Biochemist: The target is the PTS sugar transporter subunit IIA from Erysipelotrichaceae, possibly just one domain of it.

Target sequence: MHLFKTKKDNKIYAPVTGMMIPLSEVPDNTFASGMMGNGFAFRFDSDMIFSPCFGEVLVIAKTRHAVGIKMENGAEILLHIGLDTVMLNGKGFILAVKKGQKIRPGTELLKIDRKIMHDNHINMISMLIITNSSEFSSDIKIKEQMQLKEVLFEIGKK

Starting minibinder sequence: MSIYKVELIKLLKKLDKLIERYYDDPDLIKAAEKLKKEINAVIDDDSLTEDELEKALAKARRDYELVKINYVPEPN

The predicted pose of the binder on its target:
């Protein structure tokens, strides 16, 4: 019996320990131009990527390189791992979640095989994007470093 | 015809090409057909302002890229 419920929030928590990078510096104009929404890019050295928020897994890319999450307030998060990782055809990605699963900050999402990434010359710059960010407010400040599960910013309704 | 509706029609053609290319992928087809329905609803709505059409085009372009990210198993 659960006597206490963790109060859900609309915050984005660091999905890894690593470096935040402005989205505009991603060497892929689809993301760098902002056409996919506001967000940030990041680099990291760990193998496990964790949920950045409370929500539900909305979609998992067929080749496992991206996960879509729907937050309780309706914000939609795209977590995209590496560039051109679709070319791996799912190789090097091990899912820890399934579509429809409810998740919270720190839930394991996806494990990567860094040897496969290295052997295939993958640029591992990754992205967290609010794909419907025009409907929300967020004050995203780029920190040089982020620690796993550190609160990064909050997503509010406009 | 608004230039935004012209661009939306171009997206319909791109979606048709995806459906043709991946004709044996029911999840892709379902996603692409859903987006086509949404785009056609915008095109058929004569009451939308130019500003509303511009926003609808921006959303449709983003949704098209999401279809590719989620369902297309090939690089560019």
């Amino acid at each position: 019996m659960h006597l206490f419920k963790t109060k859900k929030d609309n915050k984005i928590y660091a999905p890894v320990t690593g470096m935040m990078i402005p989205l505009s510096e991603v060497p892929d104009n689809t993301f760098a131009s902002g056409m996919m929404g506001n967000g940030f890019a990041f680099r990291f050295d760990s193998d496990m990527i964790f949920s950045p928020c409370f929500g539900e897994v909305l979609v998992i890319a067929k080749t496992r390189h991206a996960v879509g999450i729907k937050m309780e307030n309706g914000a939609e998060i795209l977590l995209h791992i590496g560039l051109d990782t679709v070319m791996l055809n799912g190789k090097g990605f091990i899912l820890a979640v399934k579509k429809g699963q409810k998740i919270r900050p720190g839930t394991e999402l996806l494990k990567i095989d860094r040897k496969i990434m290295h052997d295939n010359h993958i640029n591992m710059i990754s992205m967290l994007i609010i794909t419907n960010s025009s409907e929300f407010s967020s004050d995203i400040k780029i920190k040089e470093q982020m620690q796993l599960k550190e609160v990064l910013f909050e997503i509010g309704k406009k | 015809m608004s230039i935004y509706k012209v661009e939306l029609i171009k997206l319909l053609k791109k979606l048709d090409k995806l459906i043709e290319r991946y004709y044996d992928d029911p999840d892709l087809i379902k996603a692409a057909e859903k987006l086509k329905k949404e785009i056609n609803a915008v095109i058929d709505d004569d009451s939308l302002t130019e500003d509303e059409l511009e926003k609808a085009l921006a959303k449709a372009r983003r949704d098209y890229e999401l279809v590719k990210i989620n369902y297309v198993p090939e690089p560019n």

Structural biologist: Every structure and outcome here is a prediction, and none has been checked by experiment.

Biochemist: The first trial is I69W, in the binder's third helix. What happens?

Structural biologist: It is strongly disfavored by the calculation. In the starting design, I69 nestles against the target's F31, L78 and H80, a largely hydrophobic patch that suits a compact, branched side chain. With tryptophan, the binder can no longer be placed reliably on the target, so there are no new contacts to describe. The likely reason is that the rigid indole is too bulky for the space. The starting design remains the baseline.

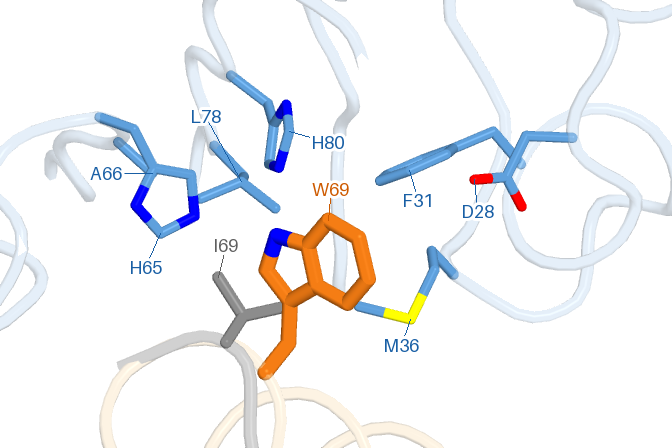
I69W beside the target's F31, L78 and H80, with the old side chain in gray, the new one in orange and target residues in blue. Only one of the repeated predictions is pictured each time, with dashes for its possible hydrogen bonds; the text follows the consensus of the predictions, so the two can differ.

Biochemist: What about L57A, earlier in the same helix?

Structural biologist: Predicted affinity rises. Neither leucine nor alanine makes a persistent contact with the target here, so the contacts do not explain the gain. Alanine is a good helix former, and the smaller side chain might change how the binder's own helices settle together, but that is conjecture. L57A is carried into the new baseline.

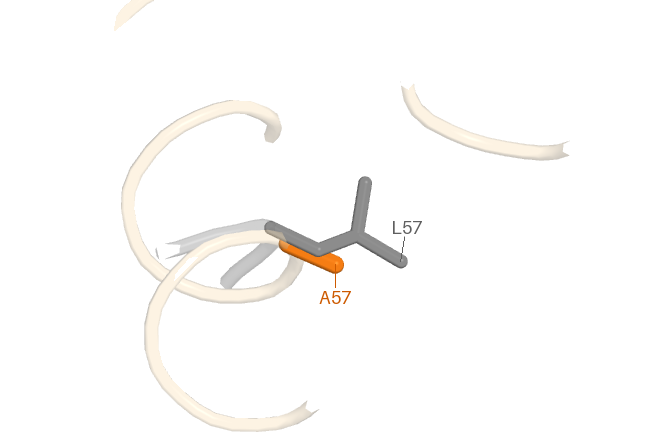
The binder's L57A site, with no target residue near enough to draw.

Biochemist: How does N70F, also in helix 3, compare with that baseline?

Structural biologist: It outperforms it in silico by a wide margin. N70 rests against the target's V59 and makes a backbone-to-backbone hydrogen bond with the target's K62. Phenylalanine preserves both and also reaches the target's A61, A66, V67, G68 and L78.

Biochemist: Why would a ring suit that spot?

Structural biologist: Those target residues are nonpolar and mostly lie in strands. The alanines and glycine take up little room, which probably leaves a hollow that a flat ring can fill and a short, polar amide cannot. The hydrogen bond uses main-chain atoms, so it can survive the swap. The baseline now carries L57A+N70F.

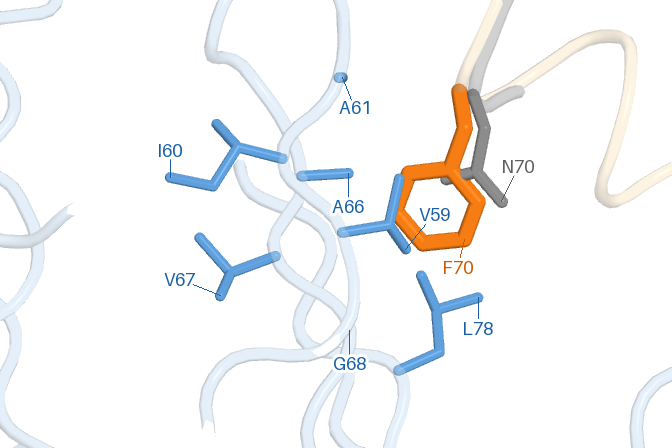
N70F among the target's V59, A61, A66, V67, G68 and L78.

Biochemist: And R62A, in the middle of that helix?

Structural biologist: That mutation is predicted to be deleterious. The binder's R62 lies along the target's M36 and T131 and hydrogen-bonds to the backbone of T131. Alanine only grazes the target's M35 and M36, and the hydrogen bond is gone. Arginine seems to do double duty, with its hydrocarbon stem covering the methionine and its polar tip available for hydrogen bonding. A methyl group is too short for either job. R62 stays.

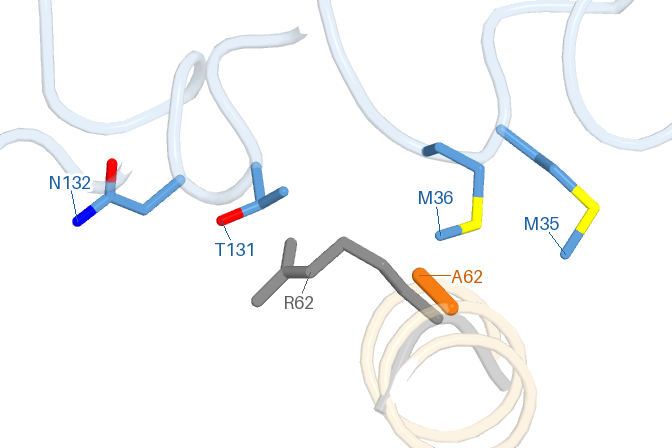
R62A near the target's M35, M36, T131 and N132.

Biochemist: Back at binder position 70, what does F70I do?

Structural biologist: It underperforms the baseline in silico. Isoleucine retains the target's V59 and A61 and the backbone hydrogen bond with K62, but gives up A66, V67, G68 and L78. The binder's neighboring I69 also loses its contact with the target's L78. Being hydrophobic is apparently not enough here: a shorter, branched side chain seems unable to cover the surface that the ring does. F70 is kept.

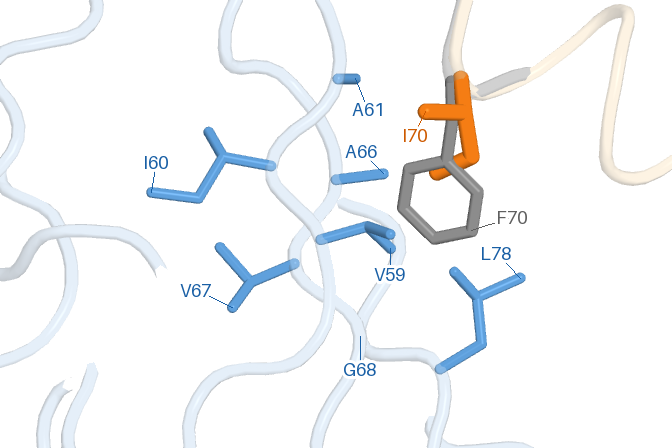
F70I among the target's V59, A61, A66, V67, G68 and L78.

Biochemist: What comes of Y4F, in the first helix?

Structural biologist: The calculation finds no real difference. The mutation removes a hydroxyl from a ring that does not engage the target in either form, so there is no interface interaction to gain or lose. The baseline keeps Y4.

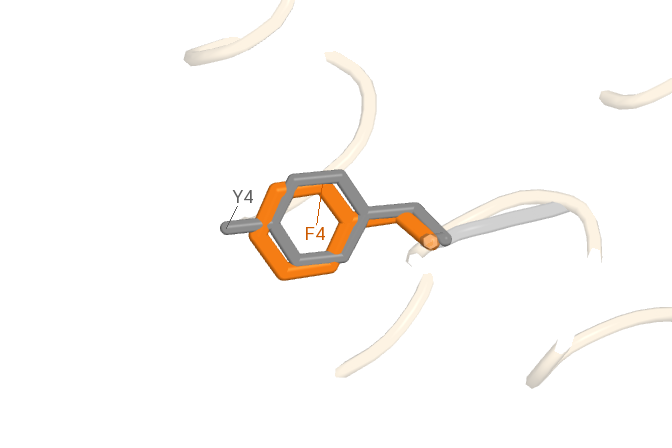
The binder's Y4F site, with no target residue within drawing range.

Biochemist: And L28F, in the second helix?

Structural biologist: Predicted affinity holds about level. Neither residue has a lasting contact with the target. This mutation introduces a phenylalanine just as N70F does, but an added ring presumably helps only where there is target surface to receive it. L28 remains.

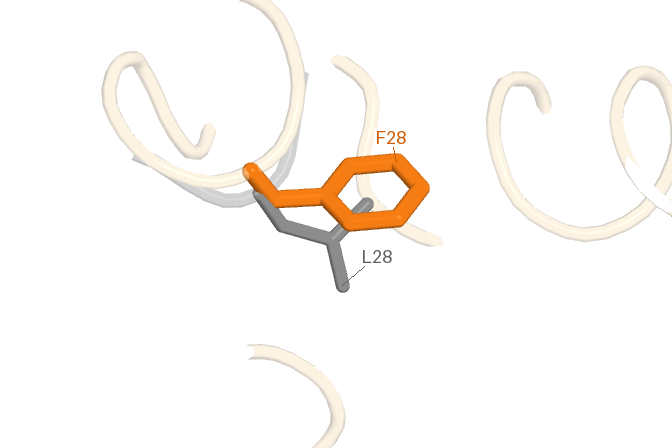
The binder's L28F site, without any target residue close enough to show.

Biochemist: How does P75A fare, in the C-terminal tail?

Structural biologist: It is predicted to be neutral. The proline ring leans on the target's V86 and M87, which are hydrophobic residues in a helix, whereas alanine just brushes V86. Since thinning this contact costs nothing evident, it probably contributes little. The baseline retains P75.

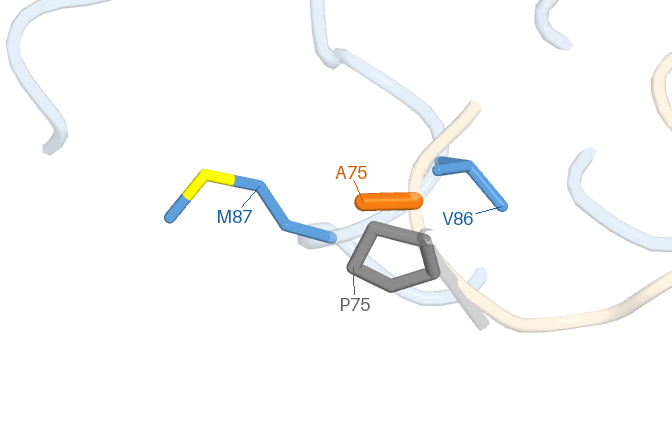
P75A next to the target's V86 and M87.

Biochemist: What about its neighbor, with E74A?

Structural biologist: The calculation neither favors nor disfavors it. E74 has only a glancing contact with the target's V86. Alanine lightly meets both V86 and M87, while the binder's P75 slips off V86. Removing a negative charge beside a nonpolar patch might seem useful, but the tail appears simply to exchange one marginal arrangement for another. The mutation is not adopted.

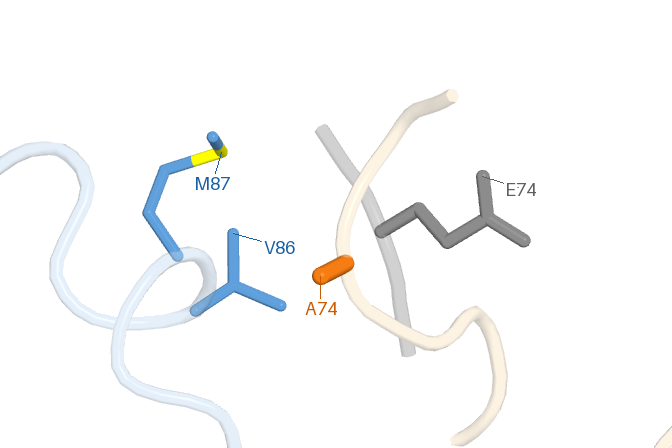
E74A next to the target's V86 and M87.

Biochemist: What is the result for I9L, in helix 1?

Structural biologist: It performs much like the baseline in silico. The two residues are isomers with similar hydrophobicity, and neither forms a regular contact with the target. Leucine generally suits a helix somewhat better, but no benefit shows up here, and I9 stays.

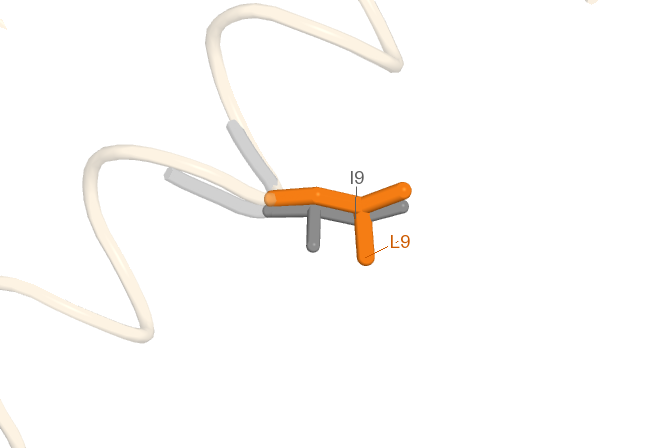
The binder's I9L site, with no target residue in range to draw.

Biochemist: And I3P, near the N-terminus?

Structural biologist: Predicted affinity is essentially unchanged. The position is off the interface before and after. Proline lacks the backbone NH that helical hydrogen bonding needs, but that matters little in the first turn of a helix, which may be why it is tolerated. The baseline keeps I3.

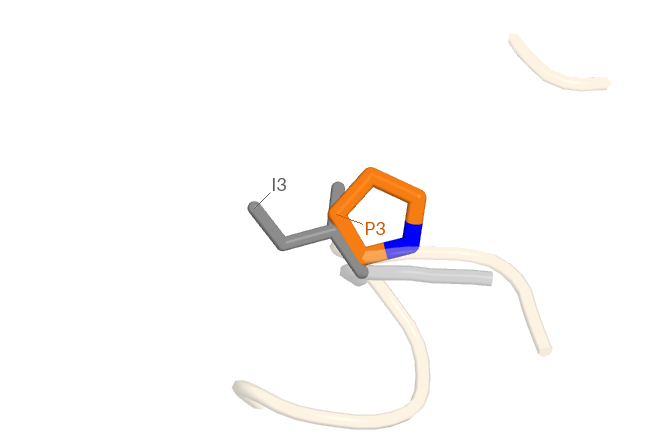
The binder's I3P site, with no target residue sufficiently near to appear.

Biochemist: What does A56G do in helix 3?

Structural biologist: It comes out neutral in the calculation. Neither alanine nor glycine engages the target. Glycine makes the backbone more flexible and usually weakens a helix, so an unchanged interface prediction should not be read as proof of an equally stable fold. A56 is retained.

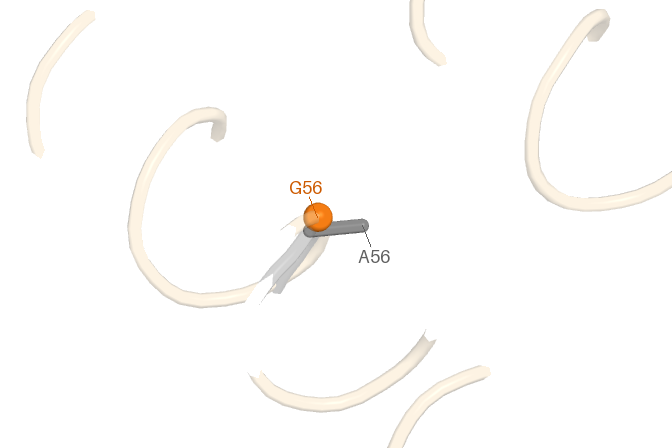
The binder's A56G site, with no target residue close enough to include.

Biochemist: How about N76D, at the C-terminus?

Structural biologist: There is no appreciable shift in predicted affinity. The amide becomes a negatively charged carboxylate of similar size, but neither finds a consistent partner on the target. The baseline keeps N76.

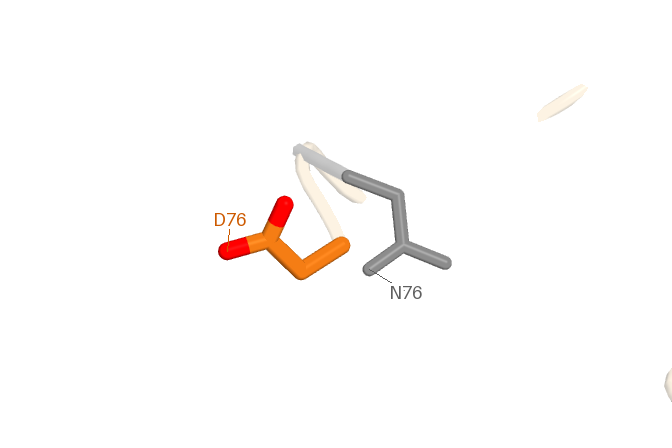
The binder's N76D site, with no target residue near enough to be shown.

Biochemist: Returning to binder position 74, what happens with E74H?

Structural biologist: That is predicted to be neutral. Histidine skims the target's V86 much as glutamate does, and the binder's P75 loses touch with the target's M87. The imidazole gains no firm purchase, and the lost proline contact has no evident cost. E74 stays.

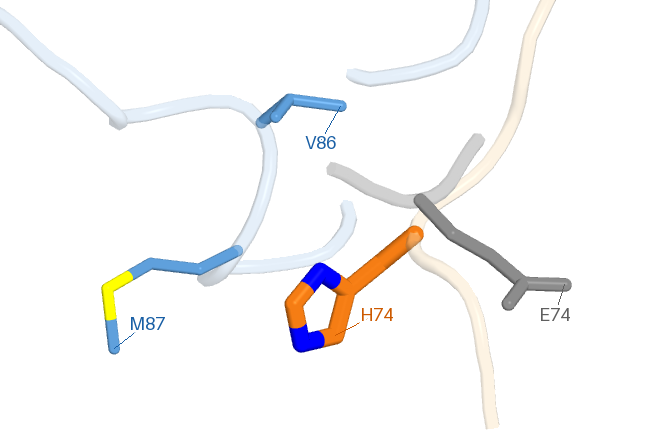
E74H alongside the target's V86 and M87.

Biochemist: And E74W?

Structural biologist: It neither outperforms nor underperforms the baseline in silico. Tryptophan does settle against the target's V86 and M87, where glutamate only grazes V86, but the binder's P75 loses both of those residues. The indole seems to take over the patch from the proline, so a better-looking contact at one position brings no net gain. The baseline is unchanged.

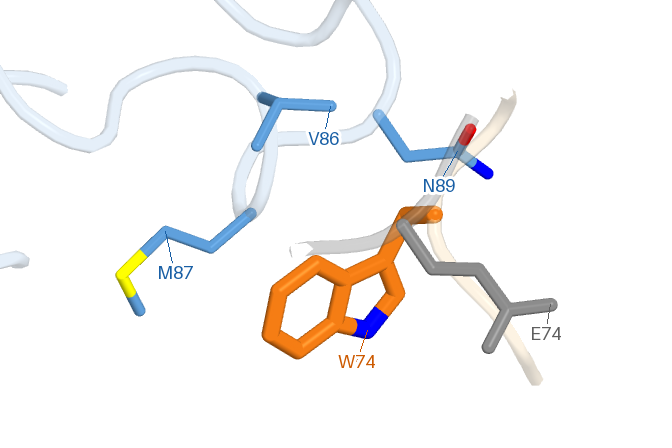
E74W alongside the target's V86, M87 and N89.

Biochemist: What does the calculation make of A58K, in helix 3?

Structural biologist: Predicted affinity stays about where it is. Lysine adds length and positive charge, and is comfortable in a helix, but like alanine it forms no stable contact with the target from here. A58 remains.

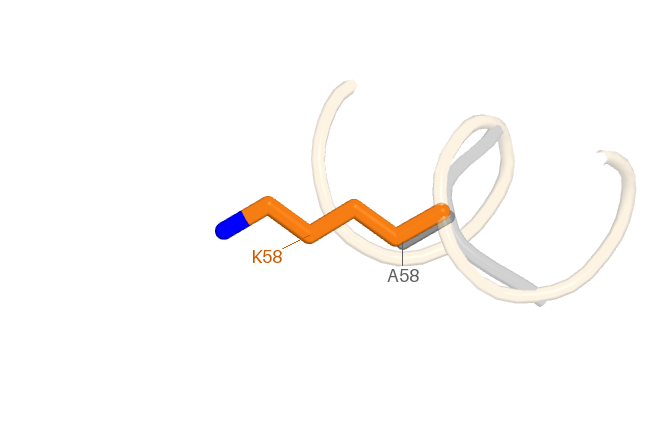
The binder's A58K site, with no target residue close enough to draw.

Biochemist: And F70D, further along that helix?

Structural biologist: Predicted affinity falls sharply. Phenylalanine covers the target's V59, A61, A66, V67, G68 and L78, whereas with aspartate the prediction yields no trustworthy arrangement of the complex. Aspartate probably both vacates the hollow and brings a charge to a nonpolar surface, where shedding its water is costly. The similarly sized but uncharged asparagine does allow a modelled interface in the starting design, which points to charge as part of the problem. F70 stays.

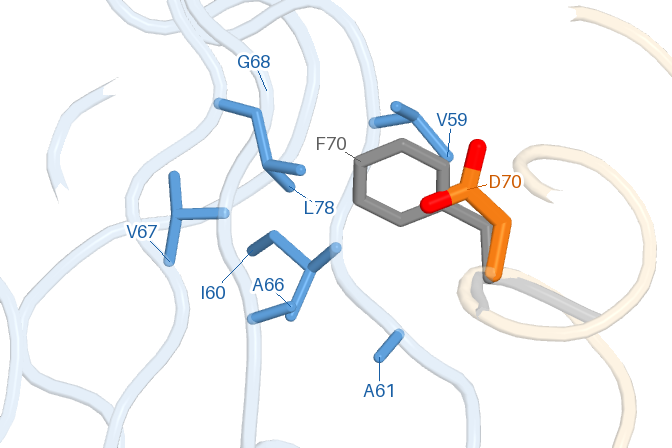
F70D, with the variant laid onto the baseline's pose, among the target's V59, A61, A66, V67, G68 and L78.

Biochemist: Which design comes out best overall?

Structural biologist: The one carrying L57A+N70F. It far outperforms the starting design in silico, and its interface is predicted with confidence.

Final sequence: MSIYKVELIKLLKKLDKLIERYYDDPDLIKAAEKLKKEINAVIDDDSLTEDELEKAAAKARRDYELVKIFYVPEPN

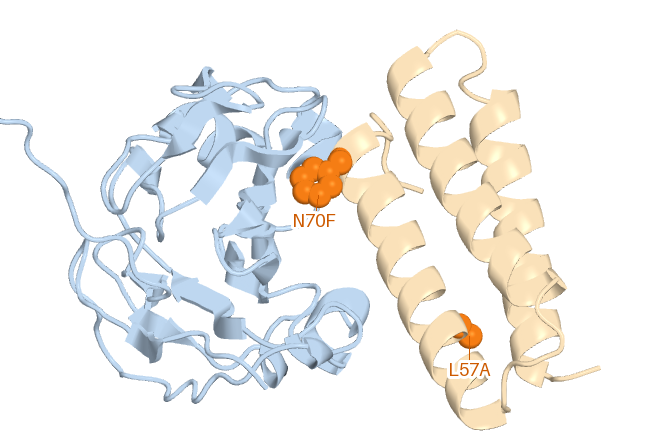
The whole final complex, with the target in pale blue, the binder in pale orange and the side chains that differ from the start as orange spheres.

Biochemist: So what does this target want from a binder?

Structural biologist: The predictions favor an interface carried by helix 3. At binder position 70 they favor phenylalanine, lying over the nonpolar surface around the target's V59, A66, G68 and L78, with its backbone hydrogen-bonded to the target's K62. At position 69 they favor the compact isoleucine over tryptophan against the target's F31, L78 and H80. At position 62 they favor arginine, long enough to cover the target's M36 and bond to the backbone of T131.

The modelled interface also has the binder's E65 against the target's T30 and M36, the binder's L66 against M36 and T131, and a salt bridge from the binder's D25 to the target's K62. No trial mutates these binder residues, so their importance is untested. Alanine is favored over leucine at binder position 57, for reasons the contacts do not reveal.

Biochemist: And what should a designer avoid?

Structural biologist: The calculation most strongly disfavors tryptophan's bulk at binder position 69 and aspartate's charge at 70. It also disfavors asparagine or isoleucine in place of the ring at 70, and trimming R62 to alanine. The tail mutations near the target's V86 and M87 make little predicted difference, as do those off the interface other than L57A. The predictions chiefly favor matching side-chain size and polarity to the target at binder positions 62, 69 and 70.